Designing an antibody against a bacterial glyoxalase

The starting design is an antibody Fv with heavy and light chains, each numbered sequentially, and its target is a bacterial glyoxalase.

Target sequence: MRIGFVRVFVSDFKKSIEFYTRTLGMELDYTDGCYWAQFKSGDDVSLAIESCEPARMEEGSKLVGRFVGVTLLVEDISKTYTQLCDKQVEFTGPPEKQSWGGTLAHFKDPSGNVLTIMESKS

Starting design: VH: EVQLVESGGGLVQPGGSLRLSCAASGFTFKLHNIHWVRQAPGKGLEWVAYIAIKRFFESYADSVKGRFTISADTSKNTAYLQMNSLRAEDTAVYYCARGNDLVTADLIDELNTGFDYWGQGTLVTVSS VL: DIQMTQSPSSLSASVGDRVTITCRASQSIDDNLAWYQQKPGKAPKLLIYSASNRQSGVPSRFSGSRSGTDFTLTISSLQPEDFATYYCQQREESSWTFGQGTKVEIK

Folding the sequences together gives this model.
């Protein structure tokens, strides 16, 4: 048993691909139709975005706009935060140091899903 | 060069089974969807099934659900269509076709373009 | 499922004529429509993708357009090699449905 995908449900597929690629800088790996895209996130696990096909729209809409628990590691969180704010990315707050020592910020994708950046200095 | 070659067609009685193969070459097999499309004599095209290997997903036309199973063997670059409980209306030429759904970020507007390569077809005849 | 209604079922035309084939989707499919050409005894060939984009190697006399859920394939000046059956295909949902086909015959 291994983790294969983390699935993020989106409401505007094409706009979401542009966000995850051009705004976030993720590498597009594979697509299926106009409702599934996978991004490289390392060697082991793919981040995927999924929109509902017309026949399943009602069921899929319940899963859009959630805190998805995805954390993206960055070398310089202050720089990344500023760059993403300049690209009009909505953050729920600035980078904050946590009691356990990590520094995080949370942001929204175009569908209202909440993702996290965390500083990981090499 | 991209090639798709179907095999395994033939004559079979109603209720019988047959397995079609689609041998692929000239491209990265696991990154493309493979589709089966059939055409009954003198009739139009009917989409049958596809496999999205990268996504671990298969889908079927309602007319074949529960009777047909699509699969793939990436070590052999081959897709398969297992056809069970065959009926006279399954008589057709069966094509395999490649989806051209893989793009880079630079070509986002060219997603979902269609079936760019097809095999030659293999005939399945279901009759008593 | 999205149904594609294609018309006419057949037509006859002379070399040099302008030919128009239509396809109507039962619901919105945006620009997610492809056109294929099939000659007798051959596999289909992709002509138009995303409603209006010509595939590489397709002559400029072929064009596609969309108005709402109505899609049109136009051959601006019919040539003898254009004798074939033409199919539209929706690509909005994973049922990948084809239209019934239009047979073009040269007079």

The antibody sits across a target strand that includes Asp29, Tyr30, Thr31 and Asp32. Heavy Asn33 and Tyr50 hydrogen-bond to target Asp32, while heavy Lys54 and Arg55 form salt bridges with target Asp29 and Asp32, respectively. Heavy CDR3 reaches a target helix at Ile17, and light CDR3 lies by target Tyr35 and Glu53. All structures and binding effects here are computed predictions, not laboratory measurements.

Each candidate is built from, and compared with, the best so far, called the working design.

1. Heavy Asn33Tyr/Arg55Phe/Leu111Arg ranks far worse. The original asparagine and arginine both engage target Asp32, and the leucine rests against target Thr31. Losing a salt bridge could matter, but the candidate cannot be placed reliably, so its contacts are unknown.

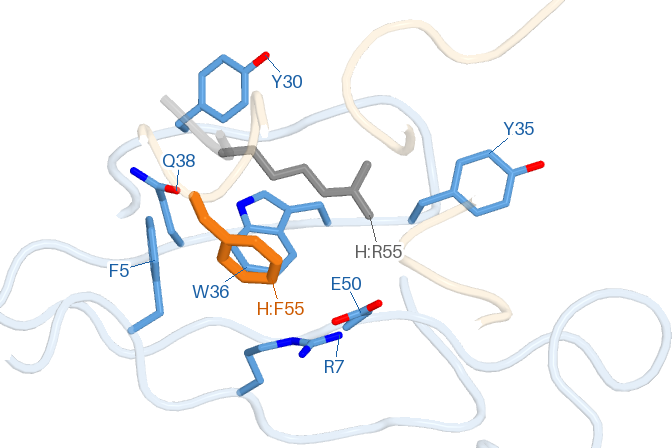
Heavy Arg55Phe near target Tyr30, Tyr35 and Trp36, with the old side chain gray, the new one orange and target residues blue. In every panel, a dashed line is a polar contact in that particular model; the description keeps to bonds found in a majority of the models.

2. Heavy Arg55Ile/Asp109Tyr is predicted to bind far worse, again without a trustworthy placement. Heavy Asp109 has no stable target contact to lose, so suspicion falls on position 55, where isoleucine cannot balance the charge of target Asp32.

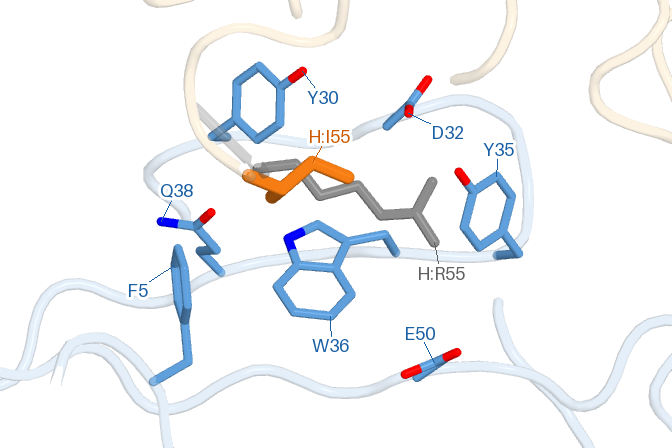
Heavy Arg55Ile near target Asp32, Tyr35 and Trp36.

3. Heavy Leu31Met/Arg55Phe/Phe56Ile/Ile108Val is predicted to be strongly deleterious, and its position is uncertain. It alters side chains that meet target Phe5 and Ile17 and again removes heavy Arg55. That recurring loss suggests the arginine matters, though it never changes alone. The starting design stays.

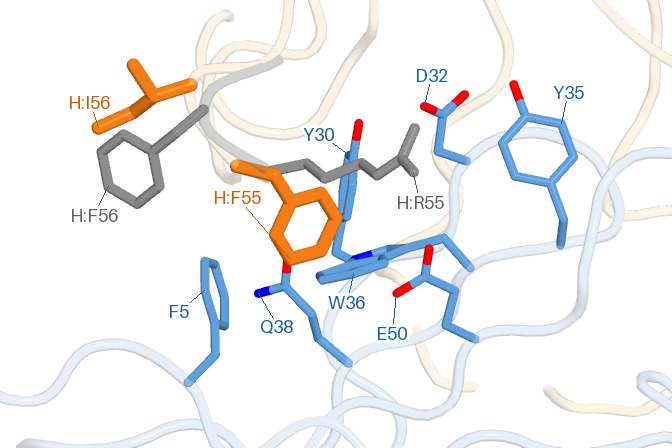
Heavy Arg55Phe/Phe56Ile, overlaid on the earlier design's pose, near target Phe5, Asp32 and Trp36.

4. Heavy Asp101Asn/Ala105Val ranks better and becomes the working design. Asparagine removes a negative charge near target Asp32, still hydrogen-bonds to Thr31 and leans on Tyr30. Valine, unlike alanine, nestles against target Ile17, Glu18, Thr21 and Arg22. Less repulsion and fuller packing could both contribute.

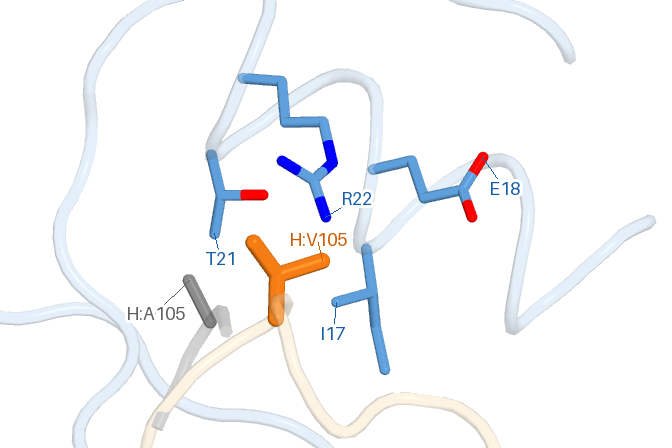
Heavy Ala105Val beside target Ile17, Glu18, Thr21 and Arg22.

5. With heavy Gly99Gln/Gly114Ala and light Glu93Tyr, predicted binding is improved. The glutamine adds a hydrogen bond to target Asp32, while the alanine makes no lasting contact. The tyrosine replaces a glutamate lying against target Pro54, packs against Tyr35 and Arg56, and hydrogen-bonds to Glu50 and Arg56. Light Arg91 also gains a salt bridge to target Asp32. All three mutations are carried forward.

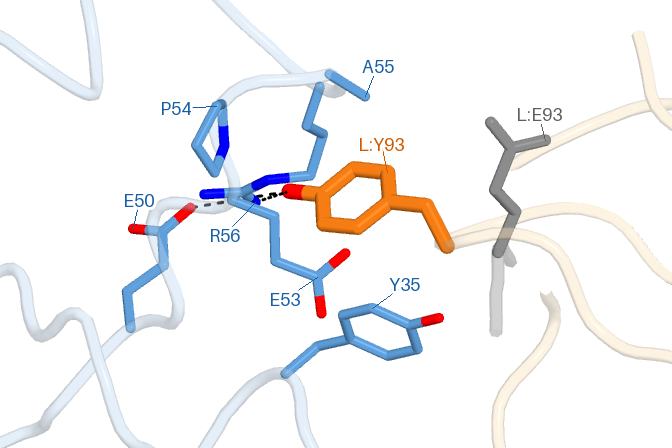
Light Glu93Tyr among target Tyr35, Glu50, Pro54 and Arg56.

6. Heavy Asp106Gly/Leu111Val with light Asn32Lys/Tyr93Phe ranks far worse. The mutations remove a salt bridge partner for target Arg22, shorten the leucine touching target Phe13 and Cys34, and delete the tyrosine's hydroxyl. No dependable pose emerges to distinguish these effects.

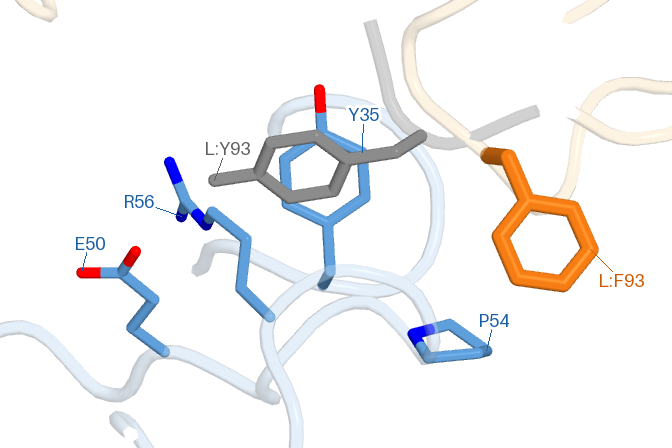
Light Tyr93Phe near target Tyr35, Glu50 and Arg56.

7. Heavy Ile108Leu with light Asn32Leu/Glu92Leu/Tyr93Ser is predicted to bind worse. All three leucines find contacts, the heavy one spanning target Lys14, Ile17 and Glu18. However, serine loses the tyrosine's contacts, and light Arg91 lets go of target Asp32 and Tyr35. These losses probably outweigh the added packing.

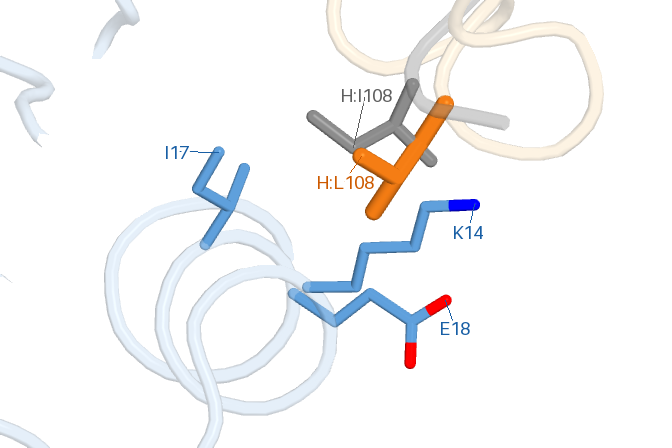
Heavy Ile108Leu beside target Lys14, Ile17 and Glu18.

8. Heavy Leu111Asp with light Arg91Ile is predicted to be very harmful. Aspartate trades packing against target Phe13 and Cys34 for a salt bridge to Lys14. Isoleucine gives up the salt bridge to target Asp32, and light Tyr93 loses target Tyr35. One exposed ion pair seems poor compensation.

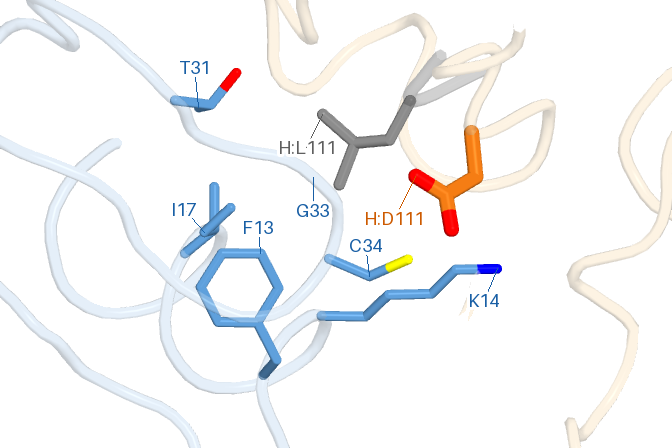
Heavy Leu111Asp near target Phe13, Lys14 and Cys34.

9. Predicted binding is greatly reduced by heavy Leu31Tyr/Ala52Gly/Gln99Leu. Tyrosine gains contact with target Asp29, and glycine only grazes Tyr30. Leucine cannot replace the glutamine's hydrogen bond to target Asp32, and heavy Arg55 packs less against that aspartate. Weaker support for Asp32 is a plausible cause.

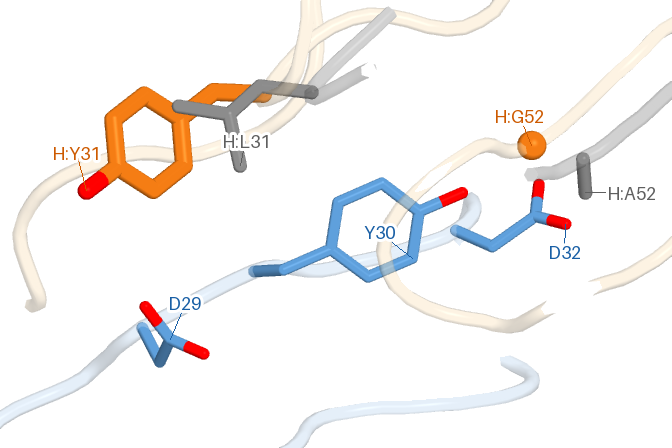
Heavy Leu31Tyr/Ala52Gly near target Asp29, Tyr30 and Asp32.

10. Heavy Asn100Asp/Leu102Val/Val103Ala/Thr104Ser is predicted to be beneficial, and all four mutations join the working design. The aspartate and serine make little or no target contact. Valine keeps the backbone hydrogen bond to target Thr31, and alanine settles against Asp29. Heavy Asn101 and Asn112 gain hydrogen bonds to the target backbone at Asp29 and Cys34, respectively. Smaller side chains may let the loop sit closer.

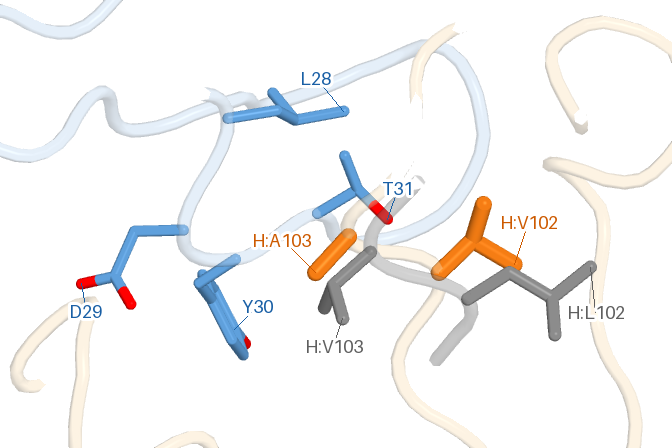
Heavy Leu102Val/Val103Ala along target Leu28, Asp29, Tyr30 and Thr31.

11. Heavy Tyr50Lys/Ala103Met/Asp106Glu with light Asp31Tyr ranks far worse. Lysine forms a salt bridge with target Asp32, glutamate keeps the one to Arg22, methionine still meets Asp29, and tyrosine finds no partner. Yet heavy Asn101 loses its bond to target Asp29, and packing against the helix thins. The longer side chains may displace the loop.

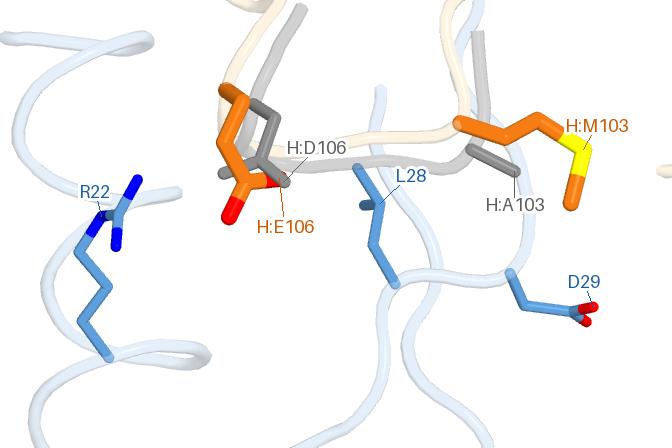
Heavy Ala103Met/Asp106Glu near target Arg22, Leu28 and Asp29.

12. Heavy Ala103Phe/Val105Gln/Asn112Leu is predicted to be deleterious. Phenylalanine only skims the target strand, glutamine loses most of valine's contact with the helix, and leucine cannot hydrogen-bond to the backbone of target Cys34. Compact residues appear to suit positions 103 and 105.

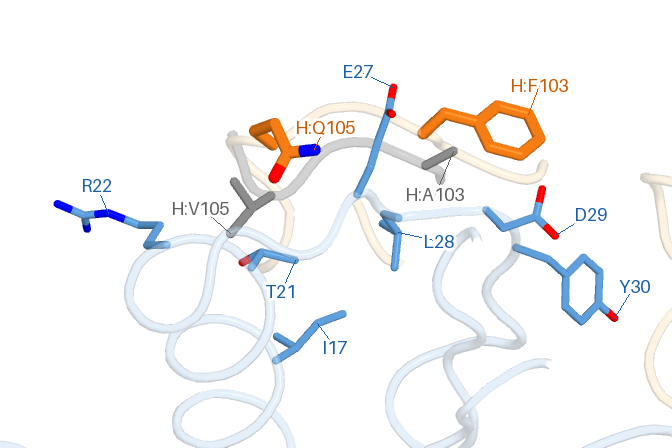
Heavy Val105Gln/Ala103Phe near target Thr21, Leu28 and Asp29.

13. Heavy Tyr50His with light Tyr93Arg is predicted to bind much worse. Histidine loses the hydrogen bond to target Asp32, whereas arginine preserves contact with Tyr35 and Glu53 and adds Pro54. Heavy CDR3 also slips from target Asp29 and Ile17, which the local changes do not readily explain.

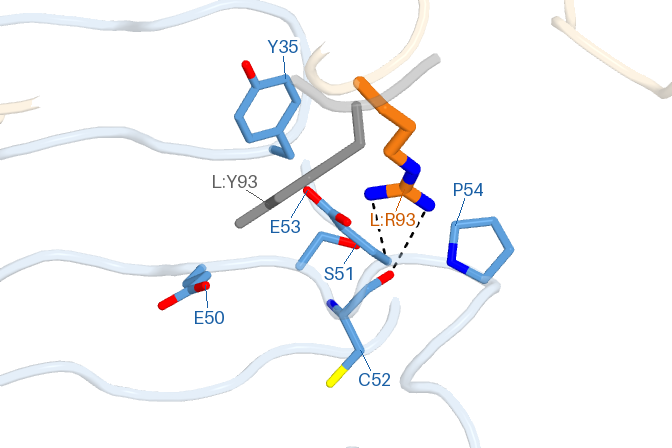
Light Tyr93Arg near target Tyr35, Glu53 and Pro54.

14. For heavy Leu31Val/Lys54His/Val105Glu/Ile108Arg, predicted binding is sharply reduced. Position 31 remains peripheral, and histidine replaces the salt bridge to target Asp29 with hydrogen bonds to Asp29 and Gln38. Glutamate and arginine lose nearly all their predecessors' packing against the helix. Although charged, that surface seems to favor nonpolar partners at these positions.

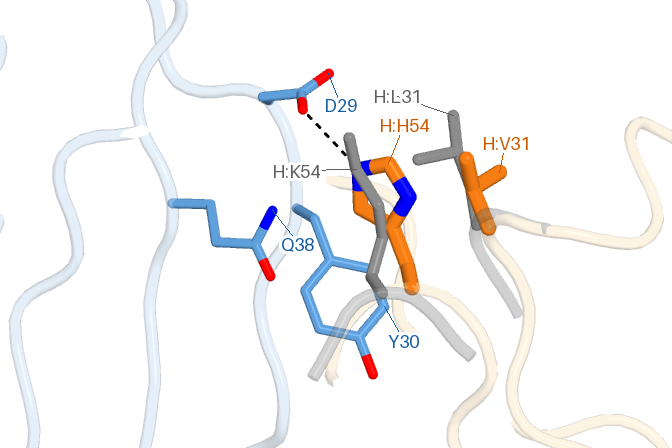
Heavy Lys54His/Leu31Val near target Asp29, Tyr30 and Gln38.

15. Heavy Val102Leu/Asn112Thr ranks worse. Leucine adds packing against target Leu28 and Thr31, but the shorter threonine loses the bond to the Cys34 backbone. Heavy Asn101 and Ala103 also lose target Asp29. Either mutation could be unsettling the loop.

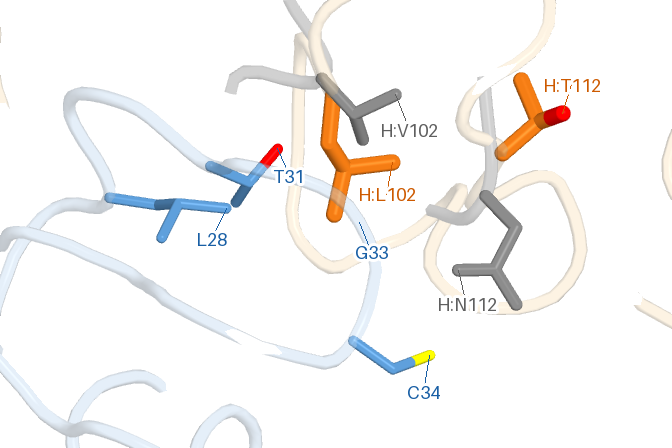
Heavy Val102Leu/Asn112Thr near target Leu28, Thr31, Gly33 and Cys34.

16. Heavy Leu31Ile/Ile108Thr with light Ser94Asp is predicted to be harmful. Position 31 again hardly reaches the target. Threonine loses isoleucine's contacts with target Lys14, Ile17 and Glu18, while aspartate brings negative charge near target Asp32 and Glu53. Lost packing and repulsion are both reasonable explanations.

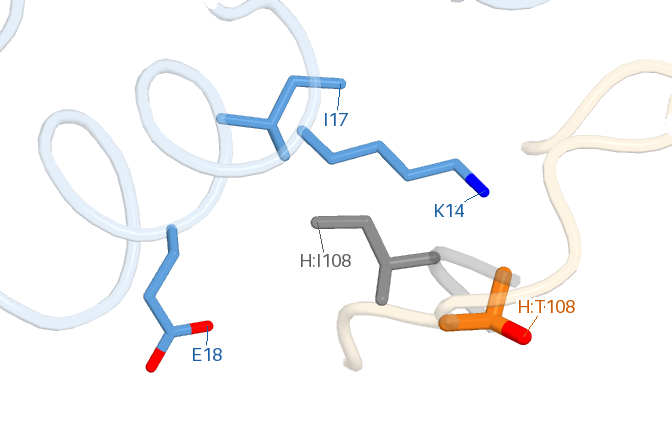
Heavy Ile108Thr beside target Lys14, Ile17 and Glu18.

The best design overall is candidate 10, which also carries the mutations of candidates 4 and 5. It ranks far better than the start, and its interface is confidently predicted.

Final design: VH: EVQLVESGGGLVQPGGSLRLSCAASGFTFKLHNIHWVRQAPGKGLEWVAYIAIKRFFESYADSVKGRFTISADTSKNTAYLQMNSLRAEDTAVYYCARQDNVASVDLIDELNTAFDYWGQGTLVTVSS VL: DIQMTQSPSSLSASVGDRVTITCRASQSIDDNLAWYQQKPGKAPKLLIYSASNRQSGVPSRFSGSRSGTDFTLTISSLQPEDFATYYCQQREYSSWTFGQGTKVEIK

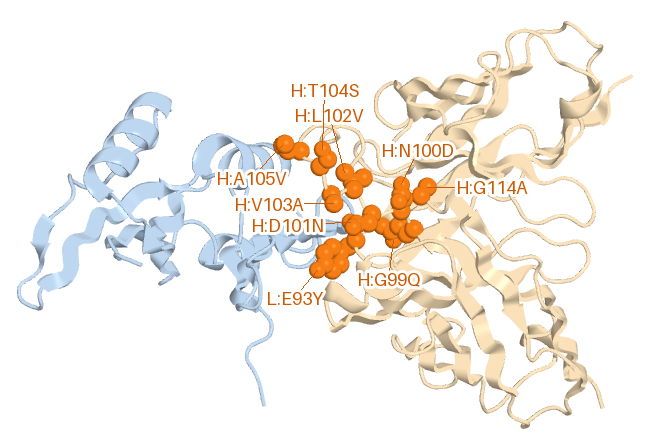
The final complex, with the target pale blue, the binder pale orange and side chains that differ from the start as orange spheres.

Because mutations always come in groups, preferences at single positions are inferences. The predictions favor surrounding target Asp32 with hydrogen-bond donors and positive charges: heavy Asn33, Tyr50, Arg55 and Gln99, and light Arg91. Heavy Lys54 pairs with target Asp29, and light Tyr93 lays an aromatic ring against target Tyr35.

Along the target strand, they favor small side chains at heavy 102 to 104, with asparagines at heavy 101 and 112 bonding to the target backbone. Against the helix, they favor branched nonpolar residues, heavy Val105, Ile108 and Leu111, flanked by heavy Asp106 and Asp109 pairing with target Arg22 and Lys14.

The changes to avoid, on these predictions, are nonpolar replacements for the partners of target Asp32, negative charge close to it, bulk at heavy 103, and polar or charged residues at heavy 105, 108 and 111.